# Fitting a minibinder to a thioredoxin's strand and helix

An arginine sits on a strand of the target, a thiol-disulfide isomerase/thioredoxin from Micromonosporaceae, offering a binder both its charge and its backbone. Nearby, a proline-containing loop leads into a helix rich in alanine and leucine. Structures and binding verdicts here are all computed, not measured.

Target sequence: MADSVVGEGLDRALLERLGVEPGRVTLLQFSTAFCAPCRAVRRISAEVAALLPEVRHVEVDAESHLDEVRALEIGRTPTLLILDAGGRVTRRATGVPTKPQLIAALAGLLAA

Starting binder, 91 residues: DEEIDWDEVIKKVPNILRFLRRIIRKRIRRAFRKRLFSEESLKEAKEFFYKLFSEFGEEIRKPYGLKDDDEFKKLGDEIWNDIIKEAKRRQ

Each step makes one or two swaps in the binder and compares the result with the reference, the best design so far.

## The strand and its surroundings

Do Glu3→Leu and Lys51→Arg together enhance binding? No, predicted binding is about the same, and the reference stays. In the binder's opening loop, Glu3 only grazes the target's Arg92, while leucine rests against it. In helix 3, arginine lies on the target's Leu51 just as lysine does, probably because both have a long hydrocarbon stem.

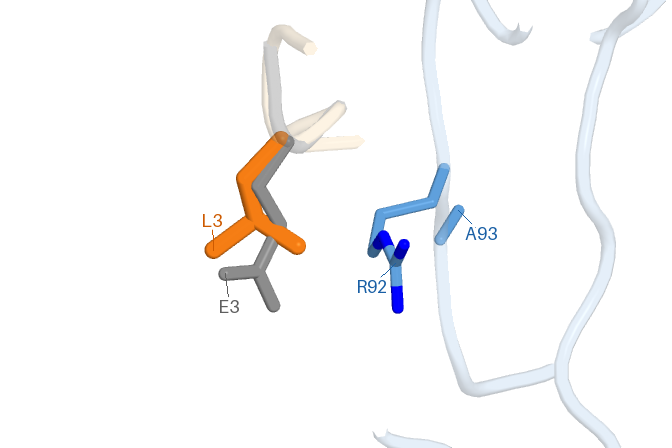
Glu3→Leu beside Arg92 and Ala93, with the old side chain gray, the new one orange and the target's residues blue. These views use one predicted model apiece and draw its polar contacts as dashes; some don't hold up in repeat predictions, and the text doesn't count them.

Is Ile4→Leu expected to raise affinity, lower it or leave it alone? It leaves predicted affinity essentially alone and is not kept. Ile4, in the same loop, lies against the target's Arg91, Arg92 and Ala93. Leucine gives up the packing on Arg92 but retains the rest, including a backbone hydrogen bond to that arginine. Either branched hydrophobic side chain seems to serve.

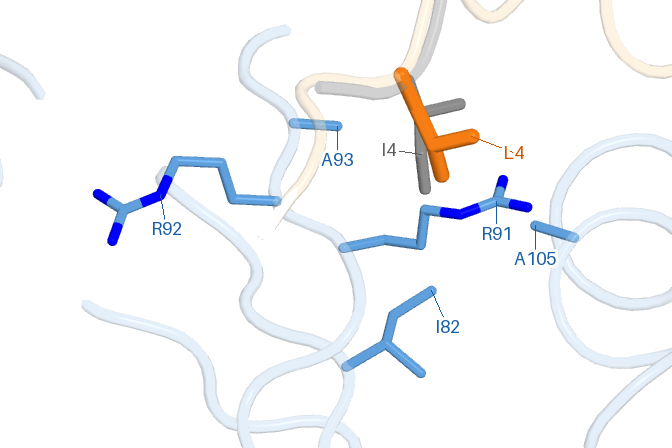
Ile4→Leu among the target's Ile82, Arg91, Arg92, Ala93 and Ala105.

Does Asp7→Glu weaken or strengthen the binder's grip? Neither: the modelled grip hardly changes, so Asp7 stays. This helix 1 residue merely brushes the target's Gln101, and the longer glutamate, with the same charge, does no more.

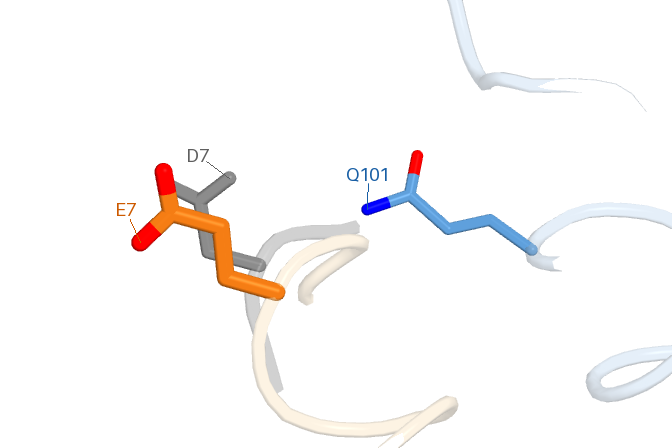
Asp7→Glu next to the target's Gln101.

Is it true that a variant with Ile4→Lys and Arg22→Lys binds about as well as the reference? No, it is predicted to bind worse and is set aside. Lys4 scarcely reaches the target's Arg92 and Ala93, and the backbone hydrogen bond at this position disappears. The binder's Asp1 also loses its salt bridge to Arg92 and its packing on Val89 and Thr90.

In helix 2, Lys22 makes fuller contact with the target's Ala111 than Arg22 does. The likelier culprit is therefore Lys4, a positive charge beside two target arginines, though the paired swaps leave this unproven.

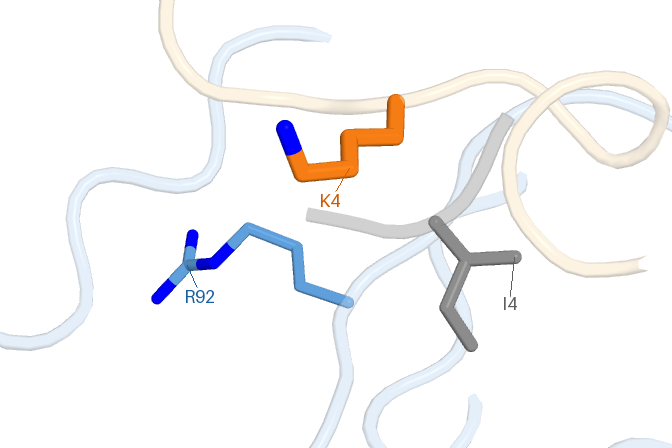
Ile4→Lys near the target's Arg92, with the old binder laid onto the new pose.

## Around Pro97 and Gln101

Should Glu2→Asn with Trp6→Asp be avoided? Yes, predicted binding drops sharply, and the pair is dropped too. In the reference, the binder's Glu2 pairs its backbone with the target's Thr90 and Arg92 and forms a salt bridge with Arg91. Trp6, in helix 1, nestles among the target's Ala93, Pro97, Gln101, Leu102 and Ala105, with hydrogen bonds to the Thr94 backbone and to Gln101.

The variant cannot be placed reliably, so its contacts are unknown. Asparagine lacks the charge for the salt bridge, and a small, charged aspartate is unlikely to fill the tryptophan's largely nonpolar niche.

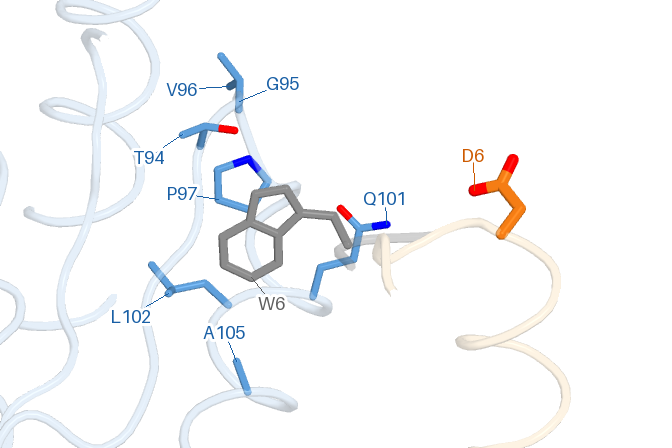
Trp6→Asp near the target's Thr94, Pro97, Gln101 and Leu102, with the variant laid onto the earlier design's pose.

Would you expect Trp6→Asp with Ile10→Leu to loosen the binder's hold? Yes, the computed hold is far looser, and the reference stands. Ile10, a turn along helix 1 from Trp6, covers the target's Pro100 and Gln101. Again there is no trustworthy pose to inspect. Leucine preserves the size and hydrophobic character of isoleucine, so suspicion falls on losing the tryptophan ring.

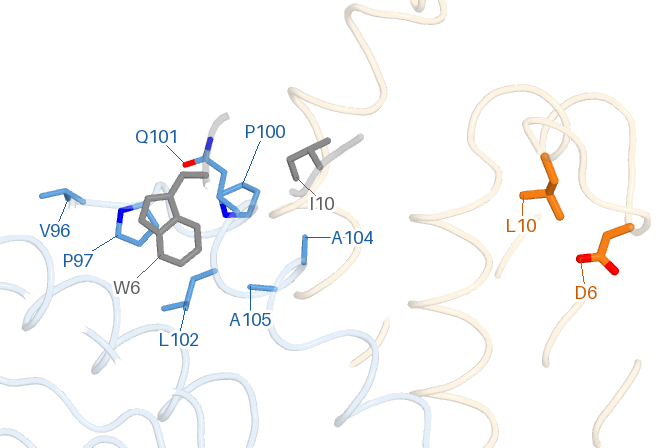
Trp6→Asp and Ile10→Leu by the target's Pro97, Pro100 and Gln101, with the variant laid onto the earlier design's pose.

## Across the strand and the helix

Does combining Glu3→Lys with Arg30→Leu enhance binding? No, predicted binding is unaltered, and neither swap is retained. Lys3 skims the target's Arg92 as lightly as glutamate does, which may be why reversing the charge is tolerated. In helix 2, Leu30 gives up the salt bridge from Arg30 to the target's Glu54 and finds no lasting contact, while the binder's Arg27 settles on the target's Pro53. That salt bridge appears dispensable.

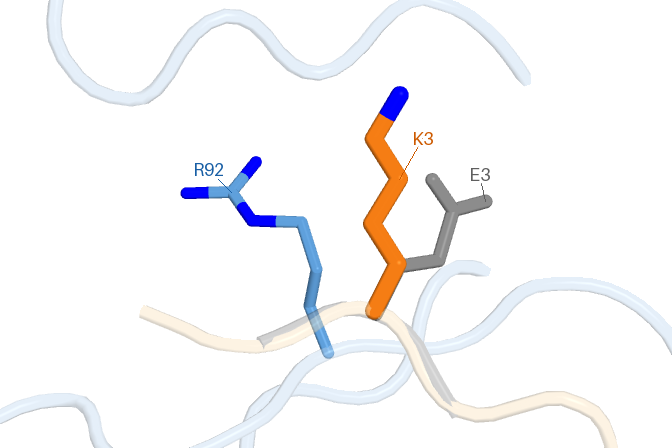
Glu3→Lys beside the target's Arg92.

How would you class Trp6→Asp with Phe19→Met: helpful, harmful or neutral? It is very harmful to predicted affinity and goes no further. Phe19, in helix 2, leans on Ile103, Ala107 and Leu110 of the target's helix. Methionine is still hydrophobic, but the variant has no dependable pose in which to check its fit. The result resembles those of the other Asp6 variants and says little about methionine itself.

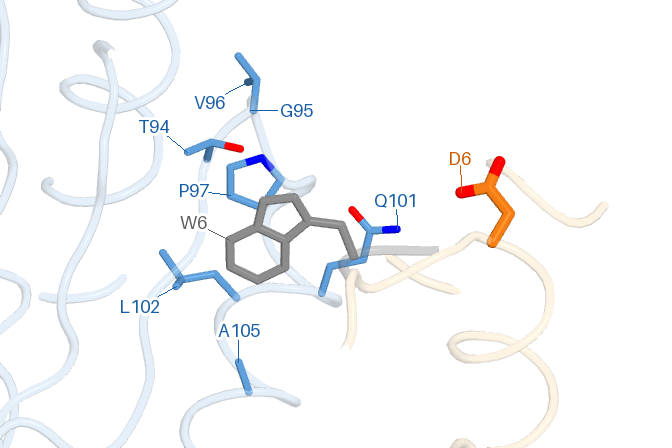
Trp6→Asp facing the target's Pro97, Gln101, Leu102 and Ala105, with the variant laid onto the earlier design's pose.

Do Trp6→Asp and Glu59→Val weaken or strengthen the grip? They greatly weaken the modelled grip, and the reference is unchanged. Glu59, in helix 3, rests on the target's Pro100; where valine would sit is unclear, since no convincing complex emerges. Asp6 gives the same result with each different partner swap, which points strongly to the loss of Trp6 as the shared cause.

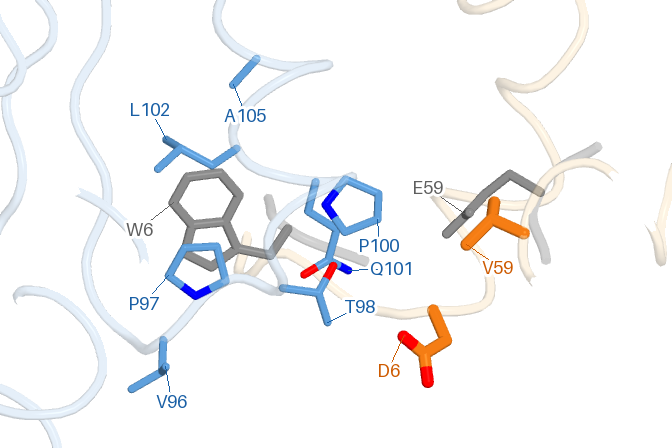
Trp6→Asp and Glu59→Val around the target's Pro97, Thr98, Pro100 and Gln101, with the variant laid onto the earlier design's pose.

## The helix face and Leu51

True or false: Phe19→Ile with Phe48→Leu binds about as well as the reference? True, the predictions are about equal, so both phenylalanines stay. Ile19 keeps the target's Ala107 but lets go of Ile103 and Leu110. In helix 3, Leu48 touches the target's Leu51 instead of its Leu52.

Meanwhile the binder's Arg22 and Lys26 reach the target's Ala111 and Ala112, and its Arg27 forms a salt bridge with Glu54. These gains may offset the contacts lost with the rings.

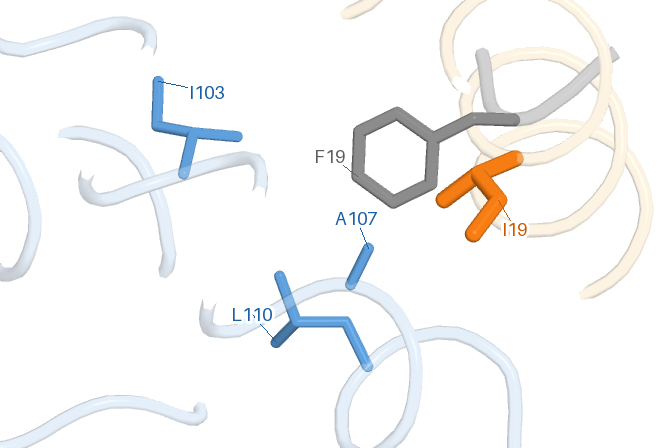
Phe19→Ile opposite the target's Ile103, Ala107 and Leu110.

Should Asn15→Leu with Phe48→Tyr be avoided? No, it boosts predicted binding, and this variant becomes the reference. Asn15, in helix 2, has no persistent contact, whereas leucine lies over the target's Gly108, where the absence of a side chain leaves room. Tyr48 rests on the target's Leu51 and hydrogen-bonds to its backbone, something tyrosine's hydroxyl allows and phenylalanine's bare ring does not.

The binder's Ile16 also gains the target's Ala104, although its Ile23 loses Leu110. Either swap, or both, could account for the improvement.

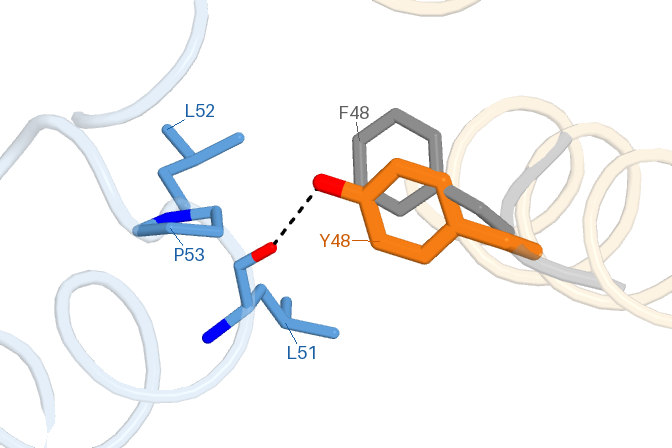
Phe48→Tyr beside the target's Leu51, Leu52 and Pro53.

## Helix 1 and the opening loop

Would Trp6→Ile with Glu59→Ser loosen the hold? Yes, the computed hold is much looser, with no reliable pose, and the pair is discarded. In this reference, the binder's Glu59 hydrogen-bonds to the target's Thr98 and touches Pro100, a reach serine may lack. Isoleucine is hydrophobic but has neither the broad ring of Trp6 nor a side-chain hydrogen-bond donor. Hydrophobicity alone probably cannot satisfy this niche, though Ser59 may share the blame.

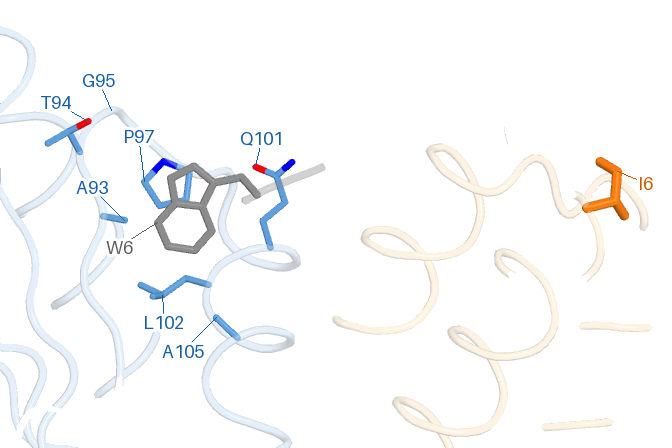
Trp6→Ile among the target's Ala93, Thr94, Pro97, Gln101 and Leu102, with the variant laid onto the earlier design's pose.

Does Ile10→Leu on its own enhance binding? No, predicted binding is much the same, so Ile10 remains. Leucine covers the target's Pro100 and Gln101 just as isoleucine does. The binder's Val9 gains contact with Gln101, while its Asp7 loses a hydrogen bond there and its Glu59 leaves Pro100. This neutral result supports blaming Asp6 in the earlier pairing with Leu10.

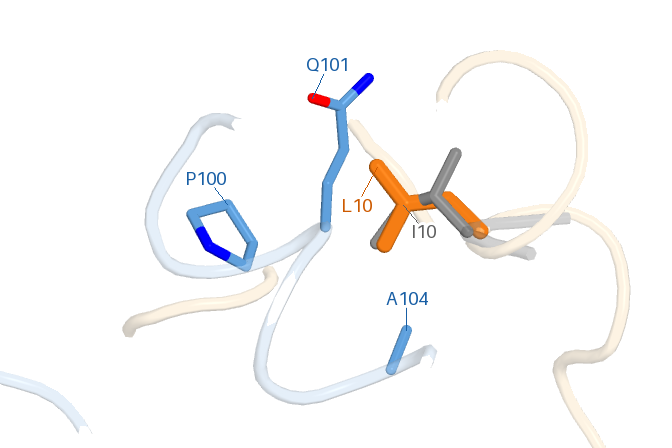
Ile10→Leu against the target's Pro100, Gln101 and Ala104.

Is Ile4→Lys with Leu52→Phe affinity-enhancing, affinity-reducing or neutral? It is predicted to be strongly affinity-reducing and is not carried forward. In the reference, Ile4 now touches the target's Ile82 and Ala105 as well as Arg91, Arg92 and Ala93. The binder's Leu52, in helix 3, meets the target's Leu51 and Leu52.

The variant's position is too uncertain to show new contacts. Lysine plausibly misfits a hydrophobic patch edged with arginines, and the bulkier phenylalanine may add crowding.

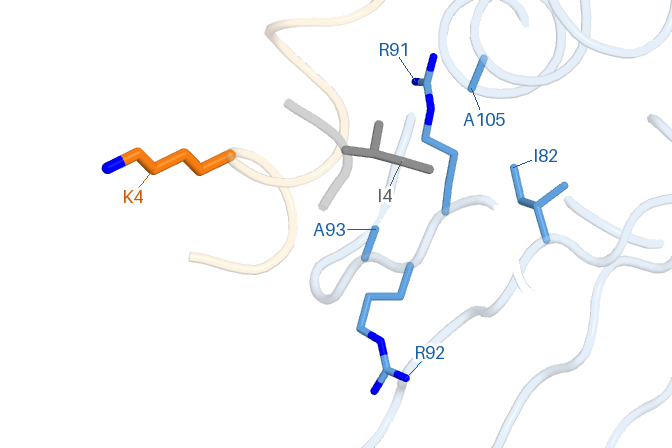
Ile4→Lys by the target's Ile82, Arg91, Arg92, Ala93 and Ala105, with the variant laid onto the earlier design's pose.

## Opposite Ala107

Does Phe19→Asn weaken or strengthen the grip? It strengthens the modelled grip, and the variant becomes the reference. Phe19 here spans the target's Leu52, Ile103, Ala107 and Leu110, while the smaller asparagine touches only Ala107 and Ala111. A turn further along, the binder's Ile23 now settles on Ala107, Leu110 and Ala111.

Removing the ring may let helix 2 seat itself better against this alanine-rich surface. The gain comes even though the binder's Leu15 leaves the target's Gly108, and hydrogen bonds from its Asp7 and Arg22 are lost.

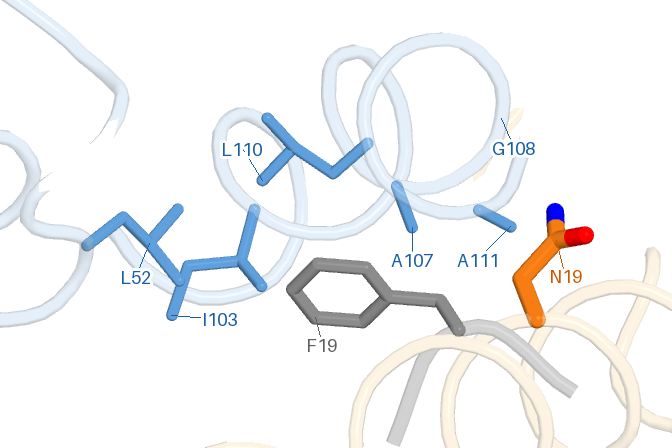
Phe19→Asn facing the target's Leu52, Ile103, Ala107, Leu110 and Ala111.

Do the Asn19→Met variant and the reference bind about equally? No, the variant is predicted to bind far worse, so Asn19 stays. Methionine reaches the same target residues as phenylalanine: Leu52, Ile103, Ala107 and Leu110. The binder's Ile23 loses Ala107 and Leu110, and its Arg22 trades packing on Ala111 for a salt bridge to Glu54 and a hydrogen bond to the Leu110 backbone.

A long side chain at position 19 seems to compete with Ile23, although the contacts do not fully explain so large a drop.

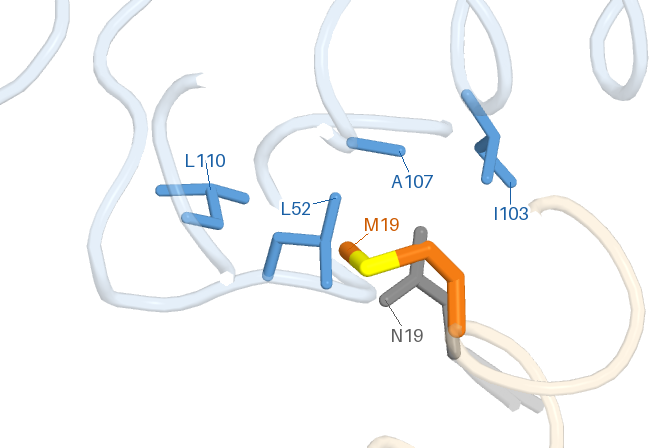
Asn19→Met near the target's Leu52, Ile103, Ala107 and Leu110, with the old binder laid onto the new pose.

## What this target wants from a binder

The best design carries Asn15→Leu, Phe19→Asn and Phe48→Tyr. Its modelled interface is confident, and it is predicted to bind far better than the starting binder.

Final sequence: DEEIDWDEVIKKVPLILRNLRRIIRKRIRRAFRKRLFSEESLKEAKEYFYKLFSEFGEEIRKPYGLKDDDEFKKLGDEIWNDIIKEAKRRQ

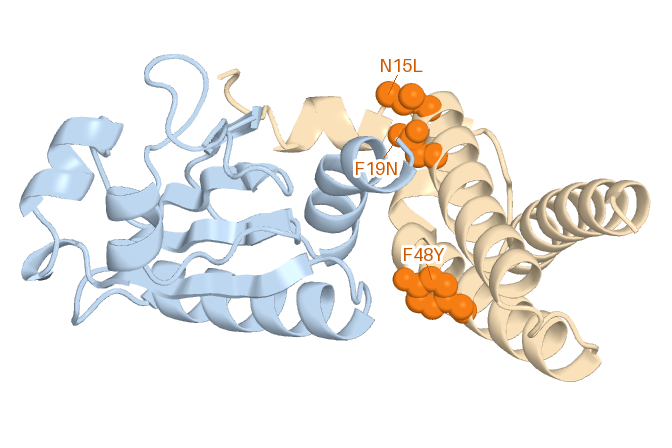
The whole final complex, with the target pale blue, the binder pale orange and side chains that differ from the start as orange spheres.

The predictions favor keeping the binder's Trp6, with its ring against the target's Pro97 and Leu102 and a hydrogen bond to the Thr94 backbone. Along the target's strand, they favor isoleucine or leucine at binder position 4, with the backbones of residues 2 and 4 paired to the strand and Asp1 meeting Arg92. Either isoleucine or leucine suits position 10, over the target's Pro100.

Opposite the target's Ala107, they favor a compact asparagine at position 19, with Ile23 supplying hydrophobic contact. Tyr48, bonded to the target's Leu51 backbone, is favored together with Leu15. The binder's Leu52, Glu55, Phe56 and Glu59 extend the interface over the target's Leu51, Lys99, Pro100 and Ile103, though their separate contributions are untested. Binder positions 3, 7, 30 and 51 tolerate the swaps tried.

Avoid methionine at position 19. On the evidence of paired swaps, the predictions also argue against lysine at position 4 and against aspartate or isoleucine in place of Trp6.